The site on thiocyanate methyltransferase poses a mixed chemical problem: a binder must cover aromatic and aliphatic side chains spread over loops and helices while accommodating the charged groups among them.

Target: MAEEQQKTGQSNGENIIPPEEVAKFLPETVEEGGWEKCWEDGITPWDQGRATPLVVHLVDSSSLPLGRALVPGCGGGHDVVAMASPERFVVGLDISESALAKAAETYGSSPKAKYFTFVKEDFFTWRPNELFDLIFDYVVFCAIEPEMRPAWAKSMYELLKPDGELITLMYPITDHDGGPPYKVAVSTYEDVLVPVGFKAVSIEENPYSIATRQREAWEVEEDHLIQEISLTLR

Starting nanobody: EVQLVESGGGLVQAGGSLRLFCAASGFTFSDYWMAWLRQAPGKRREWVALISPQGNTAYADSVKDRFTISRDNAKNTVSLQMNSLKPEDTAIYFCARLEGWFIDLWGQGTQVTVSS

Structure prediction before any mutation:
Amino acid sequence: MAEEQQKTGQSNGENIIPPEEVAKFLPETVEEGGWEKCWEDGITPWDQGRATPLVVHLVDSSSLPLGRALVPGCGGGHDVVAMASPERFVVGLDISESALAKAAETYGSSPKAKYFTFVKEDFFTWRPNELFDLIFDYVVFCAIEPEMRPAWAKSMYELLKPDGELITLMYPITDHDGGPPYKVAVSTYEDVLVPVGFKAVSIEENPYSIATRQREAWEVEEDHLIQEISLTLR
Amino acid sequence: EVQLVESGGGLVQAGGSLRLFCAASGFTFSDYWMAWLRQAPGKRREWVALISPQGNTAYADSVKDRFTISRDNAKNTVSLQMNSLKPEDTAIYFCARLEGWFIDLWGQGTQVTVSS
């Protein structure tokens, strides 16, 4: 499962290239073994080299649950390390060996190194002995085939402690066709999460999305956003 | 003001070469993935080339080995060297900035016309 680090941001209506057109460089690579090849070749436009701004905000405001945390599809490891602390041990999970090698290269000398670890495993089948207090999920759901969404929800449920929380930054909330990334909505997540036993605790717009301004005077009147909505569930 | 401005388009005979330029302003250019896209008359806009902040590149199959994307982070420019041009390369070429999987900024484009 590919890791994706996404700048929180807004996109304007001037983006006339649908996400599936951007991903045309990726589909052949994905189909051939796919996300690992992207990481191996350094063609990872989703990886912005830093932690998700919402994650940084949640850490800085002490709003994340303590205990054991999981970041599935952790890629370059930025969110893992941002979340790690003496009170929160974070496991970064990715199927891509090249992604995890990059994460280890970047963060192997971090003073936080005893508070996180990177694990190469398949999110859909991996079942460790210890369950998690928190799972933070971002851009995994939109990167898997829609048929896999129920299995994704099952894994989320089975990996969390009974009182654990899933925080997912839902993305991309758009009306485009095709993928990856595939379009999502709040209902898209709830349709698979509620049946396995989750209940929404909060649904909030991500205030750290980036707005894009129009480049032409006649187009300046409208800005469009690629929305990200935080969904916290227990 | 955040913008991208393309230049360097023109009319060229098949087999010829052109170099396109894109000047970026108003943002930290060196942090962003940049791309070239093109749109032929009556067709959807399509991917041409992609370049990471560190200089890793990818190309559409139709232009691989003929086109080269490059960037100069000191001058805030991205370039597209187009060699062995064919009539089917005729299009408006757009420079674009990526935010994750999406293009969140693109310019007005520059016309490239390849005559047979």

Numbering is sequential along each chain, rather than by an antibody scheme. All structures and binding effects here come from computation, not measurement. Each variant modifies the baseline, the best design so far.

## Variant 1

Binder Asn56 hydrogen-bonds to the target's Gly42 backbone, and binder Gly100 grazes target Pro45, Trp46 and Gln48. Is N56H+G100Y affinity-enhancing, affinity-reducing or neutral?

Result: Strongly affinity-reducing, as predicted. No reliable binding arrangement emerges. A rigid ring may not fit at position 100, though either replacement could be responsible.

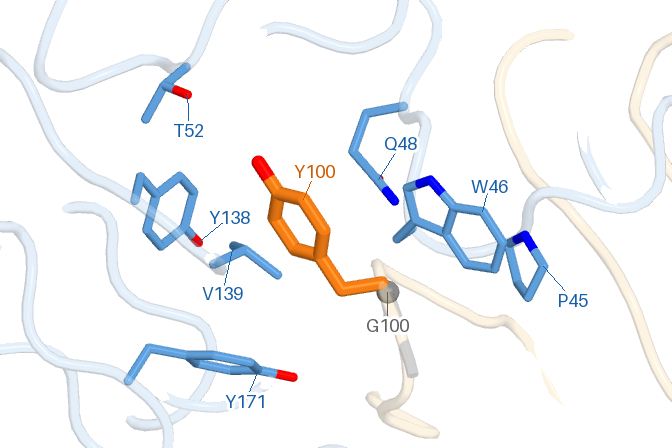
G100Y near target Pro45, Trp46 and Tyr138, with the old residue gray, the new orange and the target's blue. Here and below, any dashes link polar atoms that lie close in one sampled model; some don't hold up in repeat predictions, and the text doesn't count them.

## Variant 2

In CDR1, Trp33 rests on target Ile43, Thr44 and Pro45; in CDR3, Asp104 meets target Thr212. Verdict on W33F+D104Q?

Result: Predicted beneficial, and this becomes the baseline. The binder shifts, Phe33 keeps the same partners, and Gln104 meets target Gln214. A smaller ring apparently suffices, but the credit cannot be divided.

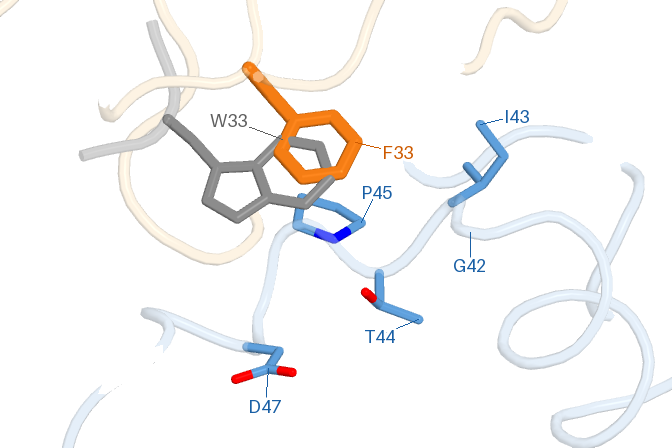
W33F beside target Ile43, Thr44 and Pro45.

## Variant 3

Neither Ala35 in CDR1 nor Ile103 in CDR3 now contacts the target consistently. What would you expect from A35T+I103L?

Result: Expect weaker binding, likely. In a shifted pose, Leu103 reaches target Ile17 and Val22, and binder Phe102 gains target Thr174. These added contacts do not explain the decline.

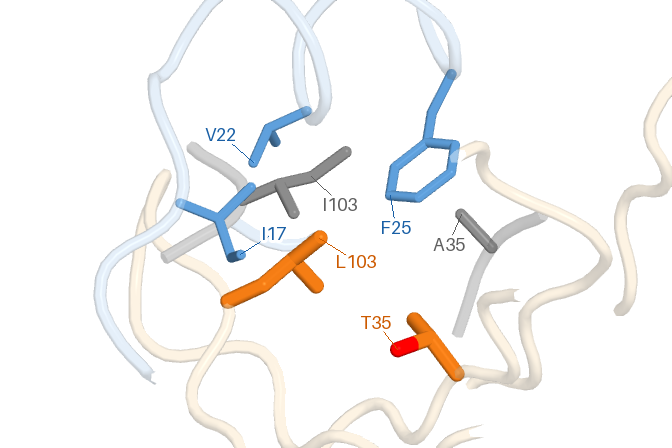
A35T+I103L with target Ile17, Val22 and Phe25.

## Variant 4

Beside the lightly engaged Gly100, CDR3's Trp101 sits among target Leu26, Trp35, Trp46, Val139, Tyr171, Pro180 and Pro181. Does G100I+W101Y bind better or worse than the baseline?

Result: Far worse; predicted binding drops, with no credible complex. Branching next to the backbone may crowd position 100, or tyrosine's hydroxyl may suit the nonpolar pocket poorly.

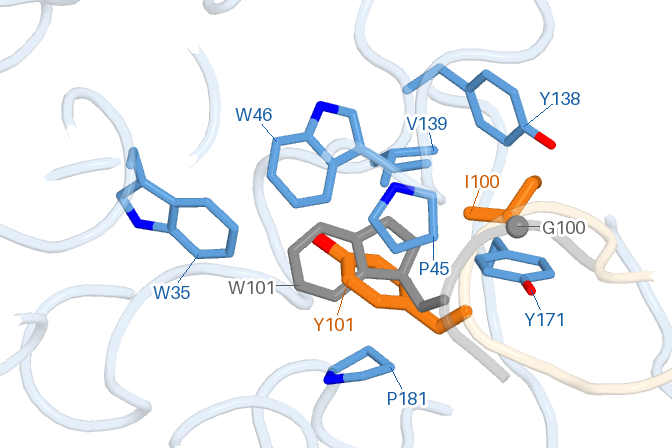
G100I+W101Y among target Trp35, Trp46 and Tyr171.

## Variant 5

In CDR3, Arg97 has no lasting partner, while Leu105 lies against target Asn15 and Trp218. How would you classify R97G+L105T?

Result: Neutral in predicted affinity, so the baseline stays. Thr105 keeps target Trp218, which Gly97 brushes. As the binder shifts, its Val2 gains target Glu219 and its Phe27 target Trp218, while its Leu50 leaves target Phe25. Gains and losses plausibly cancel.

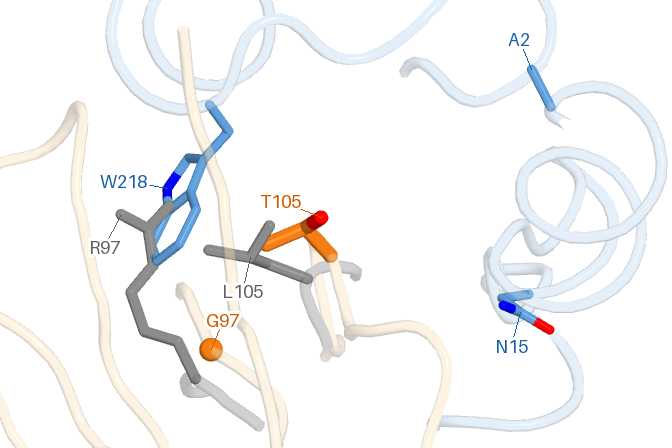
R97G+L105T near target Asn15 and Trp218.

## Variant 6

Binder Phe33 covers the target's Ile43 to Pro45 stretch, and binder Trp101 fills the pocket at target Trp35 and Trp46. Verdict on F33D+W101L?

Result: Severely detrimental in the prediction, leaving no trustworthy pose. Aspartate probably pays to shed water against a largely nonpolar patch, and leucine offers the pocket less surface.

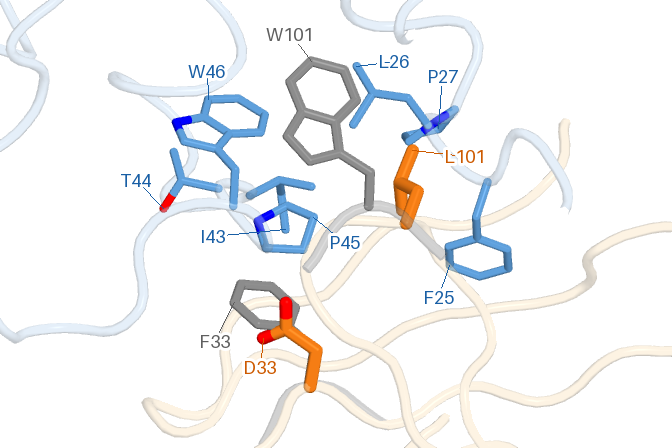
F33D+W101L laid onto the earlier pose, near target Leu26, Ile43, Pro45 and Trp46.

## Variant 7

In CDR2, Leu50 touches target Phe25 and Asn56 touches target Gly42. What should L50N+N56D do?

Result: Expect much weaker binding. The binder cannot be placed with confidence. Asparagine may be too polar for the phenyl ring, and aspartate's side chain cannot donate a hydrogen bond to nearby backbone carbonyls.

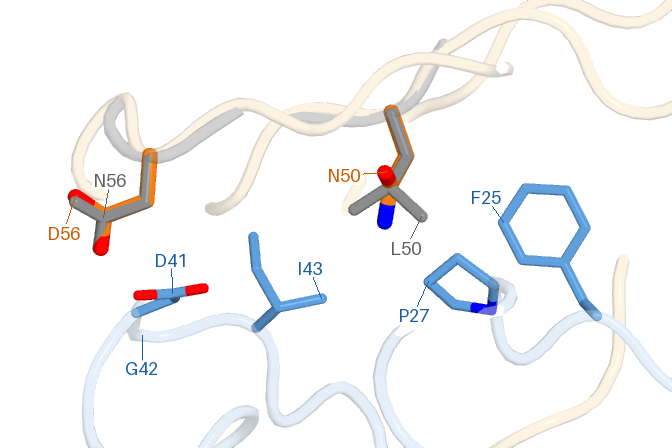
L50N+N56D superimposed on the earlier pose, with target Phe25, Asp41 and Gly42.

## Variant 8

CDR3's Glu99 leans on target Ile210 and forms a salt bridge with target Arg213; binder Trp101 occupies its pocket. Is E99S+W101F better or worse than the baseline?

Result: Much worse in modelled binding. The pose moves, Ser99 loses the salt bridge, and Phe101 stays in the pocket without target Trp35 and Pro180. The lost charge pair is a plausible cause, though not isolated.

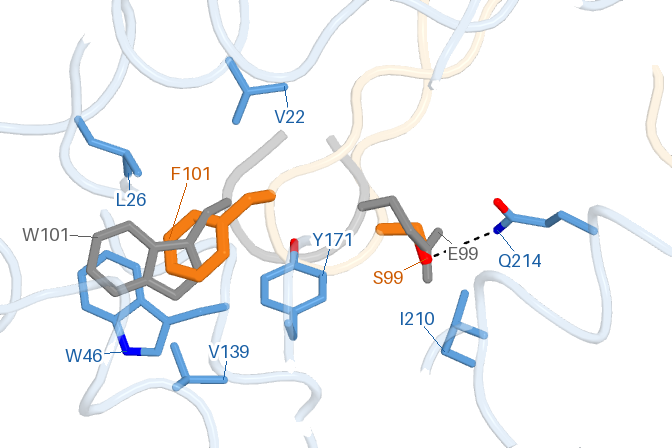
E99S+W101F with target Leu26, Trp46, Tyr171 and Ile210.

## Variant 9

Binder Asn56 adjoins target Gly42, and binder Glu99 pairs with target Arg213. Does N56T+E99T enhance affinity, reduce it or neither?

Result: Computed affinity falls sharply. Thr99 retains target Ile210 but no salt bridge, and Thr56 only skims target Asp41 and Ile43. The shifted binder's Ala58 loses target Ile43, and its Trp101 loses target Pro180. Together with variant 8, this suggests that Glu99's charge matters.

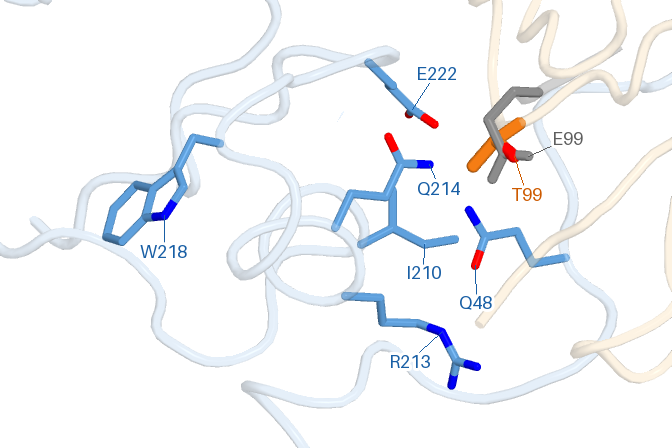
E99T near target Ile210 and Arg213.

## Variant 10

CDR2's Thr57 just reaches target Ile43, and binder Arg97 makes no stable contact. Verdict on T57F+R97Y?

Result: Detrimental, by prediction. Neither ring finds a new partner, although the binder moves and its Phe102 and Gln104 gain target Thr212. The contacts offer no clear cause.

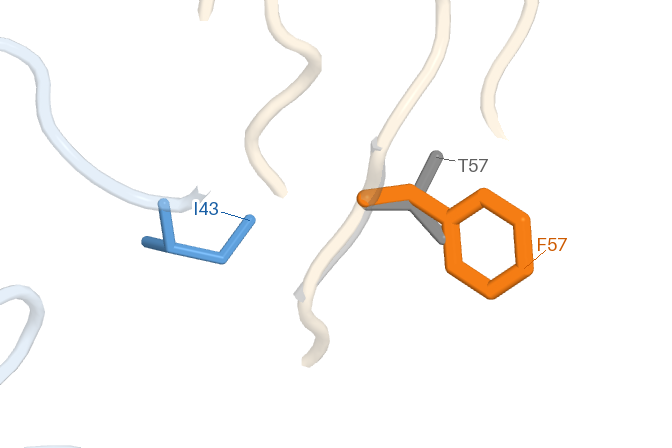
T57F beside target Ile43, with the old binder laid onto the new pose.

## Variant 11

In CDR3, Gly100 lightly touches target Pro45, Trp46, Gln48 and Ile210, while Ile103 lacks a steady partner. What would you expect from G100M+I103P?

Result: Expect stronger binding, probably; this becomes the baseline. Met100 nestles against target Trp46, Gln48, Tyr138 and Tyr171, and Pro103 against target Ile17 and Phe25. The pose shifts, bringing binder Leu105 onto target Ile17. Flexible, unbranched methionine may fit where tyrosine and isoleucine might not, and proline may steady the loop, but neither is tested alone.

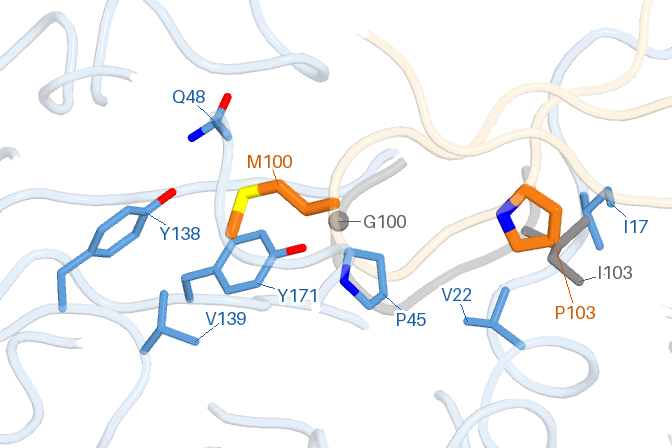
G100M+I103P with target Ile17, Gln48, Tyr138 and Tyr171.

## Variant 12

Binder Asn56 contacts target Asp41 and Gly42. Binder Leu105 rests on target Ile17 and shares a backbone hydrogen bond with target Asn15. Does N56Y+L105Q bind better or worse?

Result: Worse; predicted binding drops. Tyr56 keeps the same neighbours, but Gln105 disengages, so losing the nonpolar contact and backbone bond is the likelier cause.

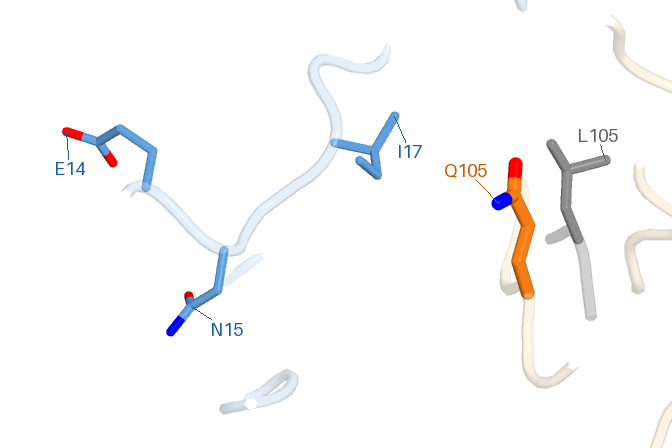
L105Q near target Glu14, Asn15 and Ile17.

## Variant 13

In CDR3, Leu98 spans target Phe25 and Pro45, while Leu105 holds target Asn15 and Ile17. Is L98I+L105F affinity-enhancing, affinity-reducing or neutral?

Result: Predicted neutral, and not carried forward. Ile98 keeps only target Phe25, Phe105 turns to target Ile16 and Gln214, and binder Leu50 loses target Ile43. Perhaps compensating, binder Trp106 takes over Leu105's former contacts and binder Gln104 gains target Ile226.

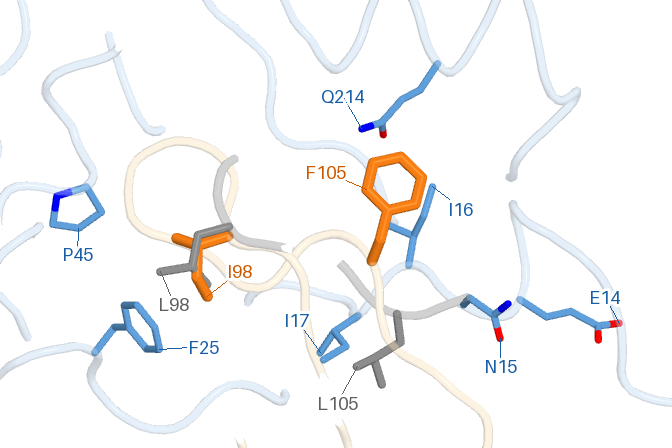
L98I+L105F with target Ile16, Phe25, Pro45 and Gln214.

## Variant 14

Binder Phe33 lies along target Ile43 to Pro45, and binder Pro103 against target Ile17 and Phe25. Verdict on F33W+P103L?

Result: Detrimental, as modelled. Trp33 keeps the same partners, while Leu103 trades target Phe25 for Val22 and bonds to the target's Ile17 backbone. The repositioned binder's Arg44 pairs with target Glu21, but its Trp101 loses target Val139. Poorer seating of CDR3 may outweigh the gains.

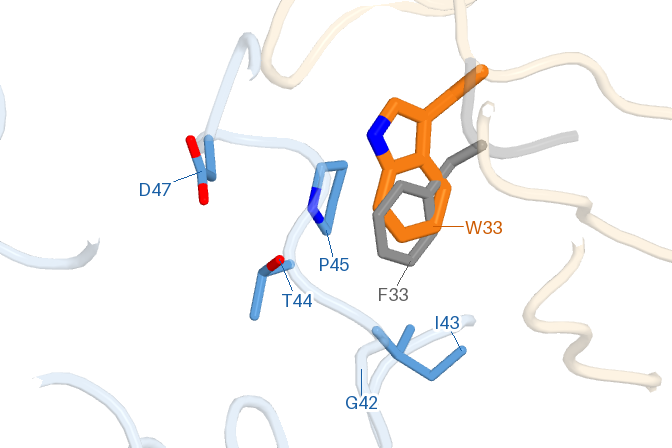
F33W against target Ile43, Thr44 and Pro45.

## Variant 15

CDR1's Phe27 has no consistent target contact, and CDR2's Ser52 grazes target Gly42. What should F27M+S52H do?

Result: Expect far weaker binding, with no dependable pose. Histidine may crowd the target loop, or removing Phe27 may unsettle CDR1; the contacts cannot decide.

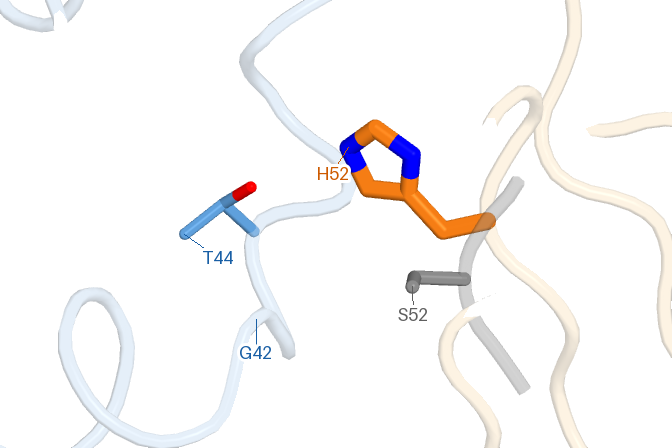
S52H near target Gly42 and Thr44.

## Variant 16

Binder Phe33 covers target Ile43 to Pro45, and CDR3's Phe102 touches target Val22, Tyr171, Pro172, Pro181 and Ile226. Does F33I+F102L bind better or worse than the baseline?

Result: Far worse in computed binding. Ile33 keeps only target Pro45, and Leu102 meets only target Pro19 and Ile226. The shifted binder gains some contacts elsewhere, but its Met100 leaves target Trp46 and its Arg45 loses a salt bridge to target Glu21. Branched side chains seem unable to replace the broad ring faces.

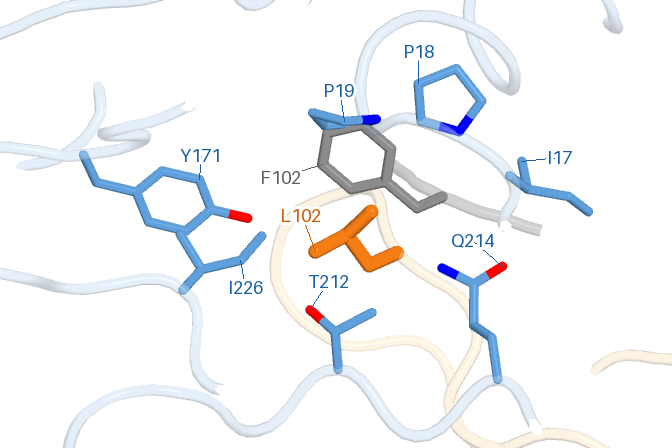
F102L with target Pro19, Tyr171 and Ile226.

## Variant 17

Binder Asn56 borders target Asp41 and Gly42, and binder Trp101 fills the pocket that includes target Trp35 and Pro180. How would you classify N56S+W101F?

Result: Neutral in predicted affinity; the baseline stands. Ser56 hydrogen-bonds to the target's Asp41 backbone, and Phe101 keeps every pocket partner except Pro180. Phenylalanine appears adequate here, which further implicates E99S in variant 8, although the baselines differ.

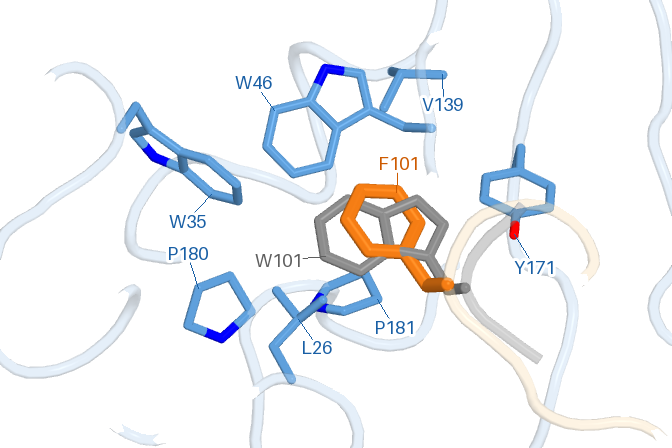
W101F among target Leu26, Trp35, Trp46 and Tyr171.

## What the predictions favor

The best design is variant 11, carrying W33F+G100M+I103P+D104Q. It has a confidently modelled interface and is predicted to bind far better than the start.

Final nanobody: EVQLVESGGGLVQAGGSLRLFCAASGFTFSDYFMAWLRQAPGKRREWVALISPQGNTAYADSVKDRFTISRDNAKNTVSLQMNSLKPEDTAIYFCARLEMWFPQLWGQGTQVTVSS

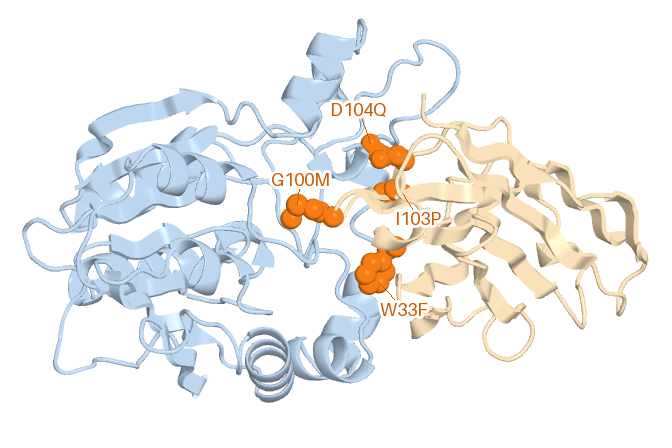
The final complex, with the target pale blue, the binder pale orange and side chains changed from the start as orange spheres.

Because replacements come in pairs, preferences at single positions are inferences. The predictions favor a largely nonpolar CDR3: flexible Met100, an aromatic at 101 (tryptophan or phenylalanine) in the target's Trp35 and Trp46 pocket, Phe102 against target Tyr171, compact Pro103 and a hydrophobic residue at 105. Alongside these, they favor the binder's acidic Glu99 opposite target Arg213 and its Phe33 over target Ile43 to Pro45.

They disfavor binders that lose the charge at 99 or the rings at 33, 101 and 102, and those with a ring or beta branch at 100, a polar side chain at 50 or added bulk at 52.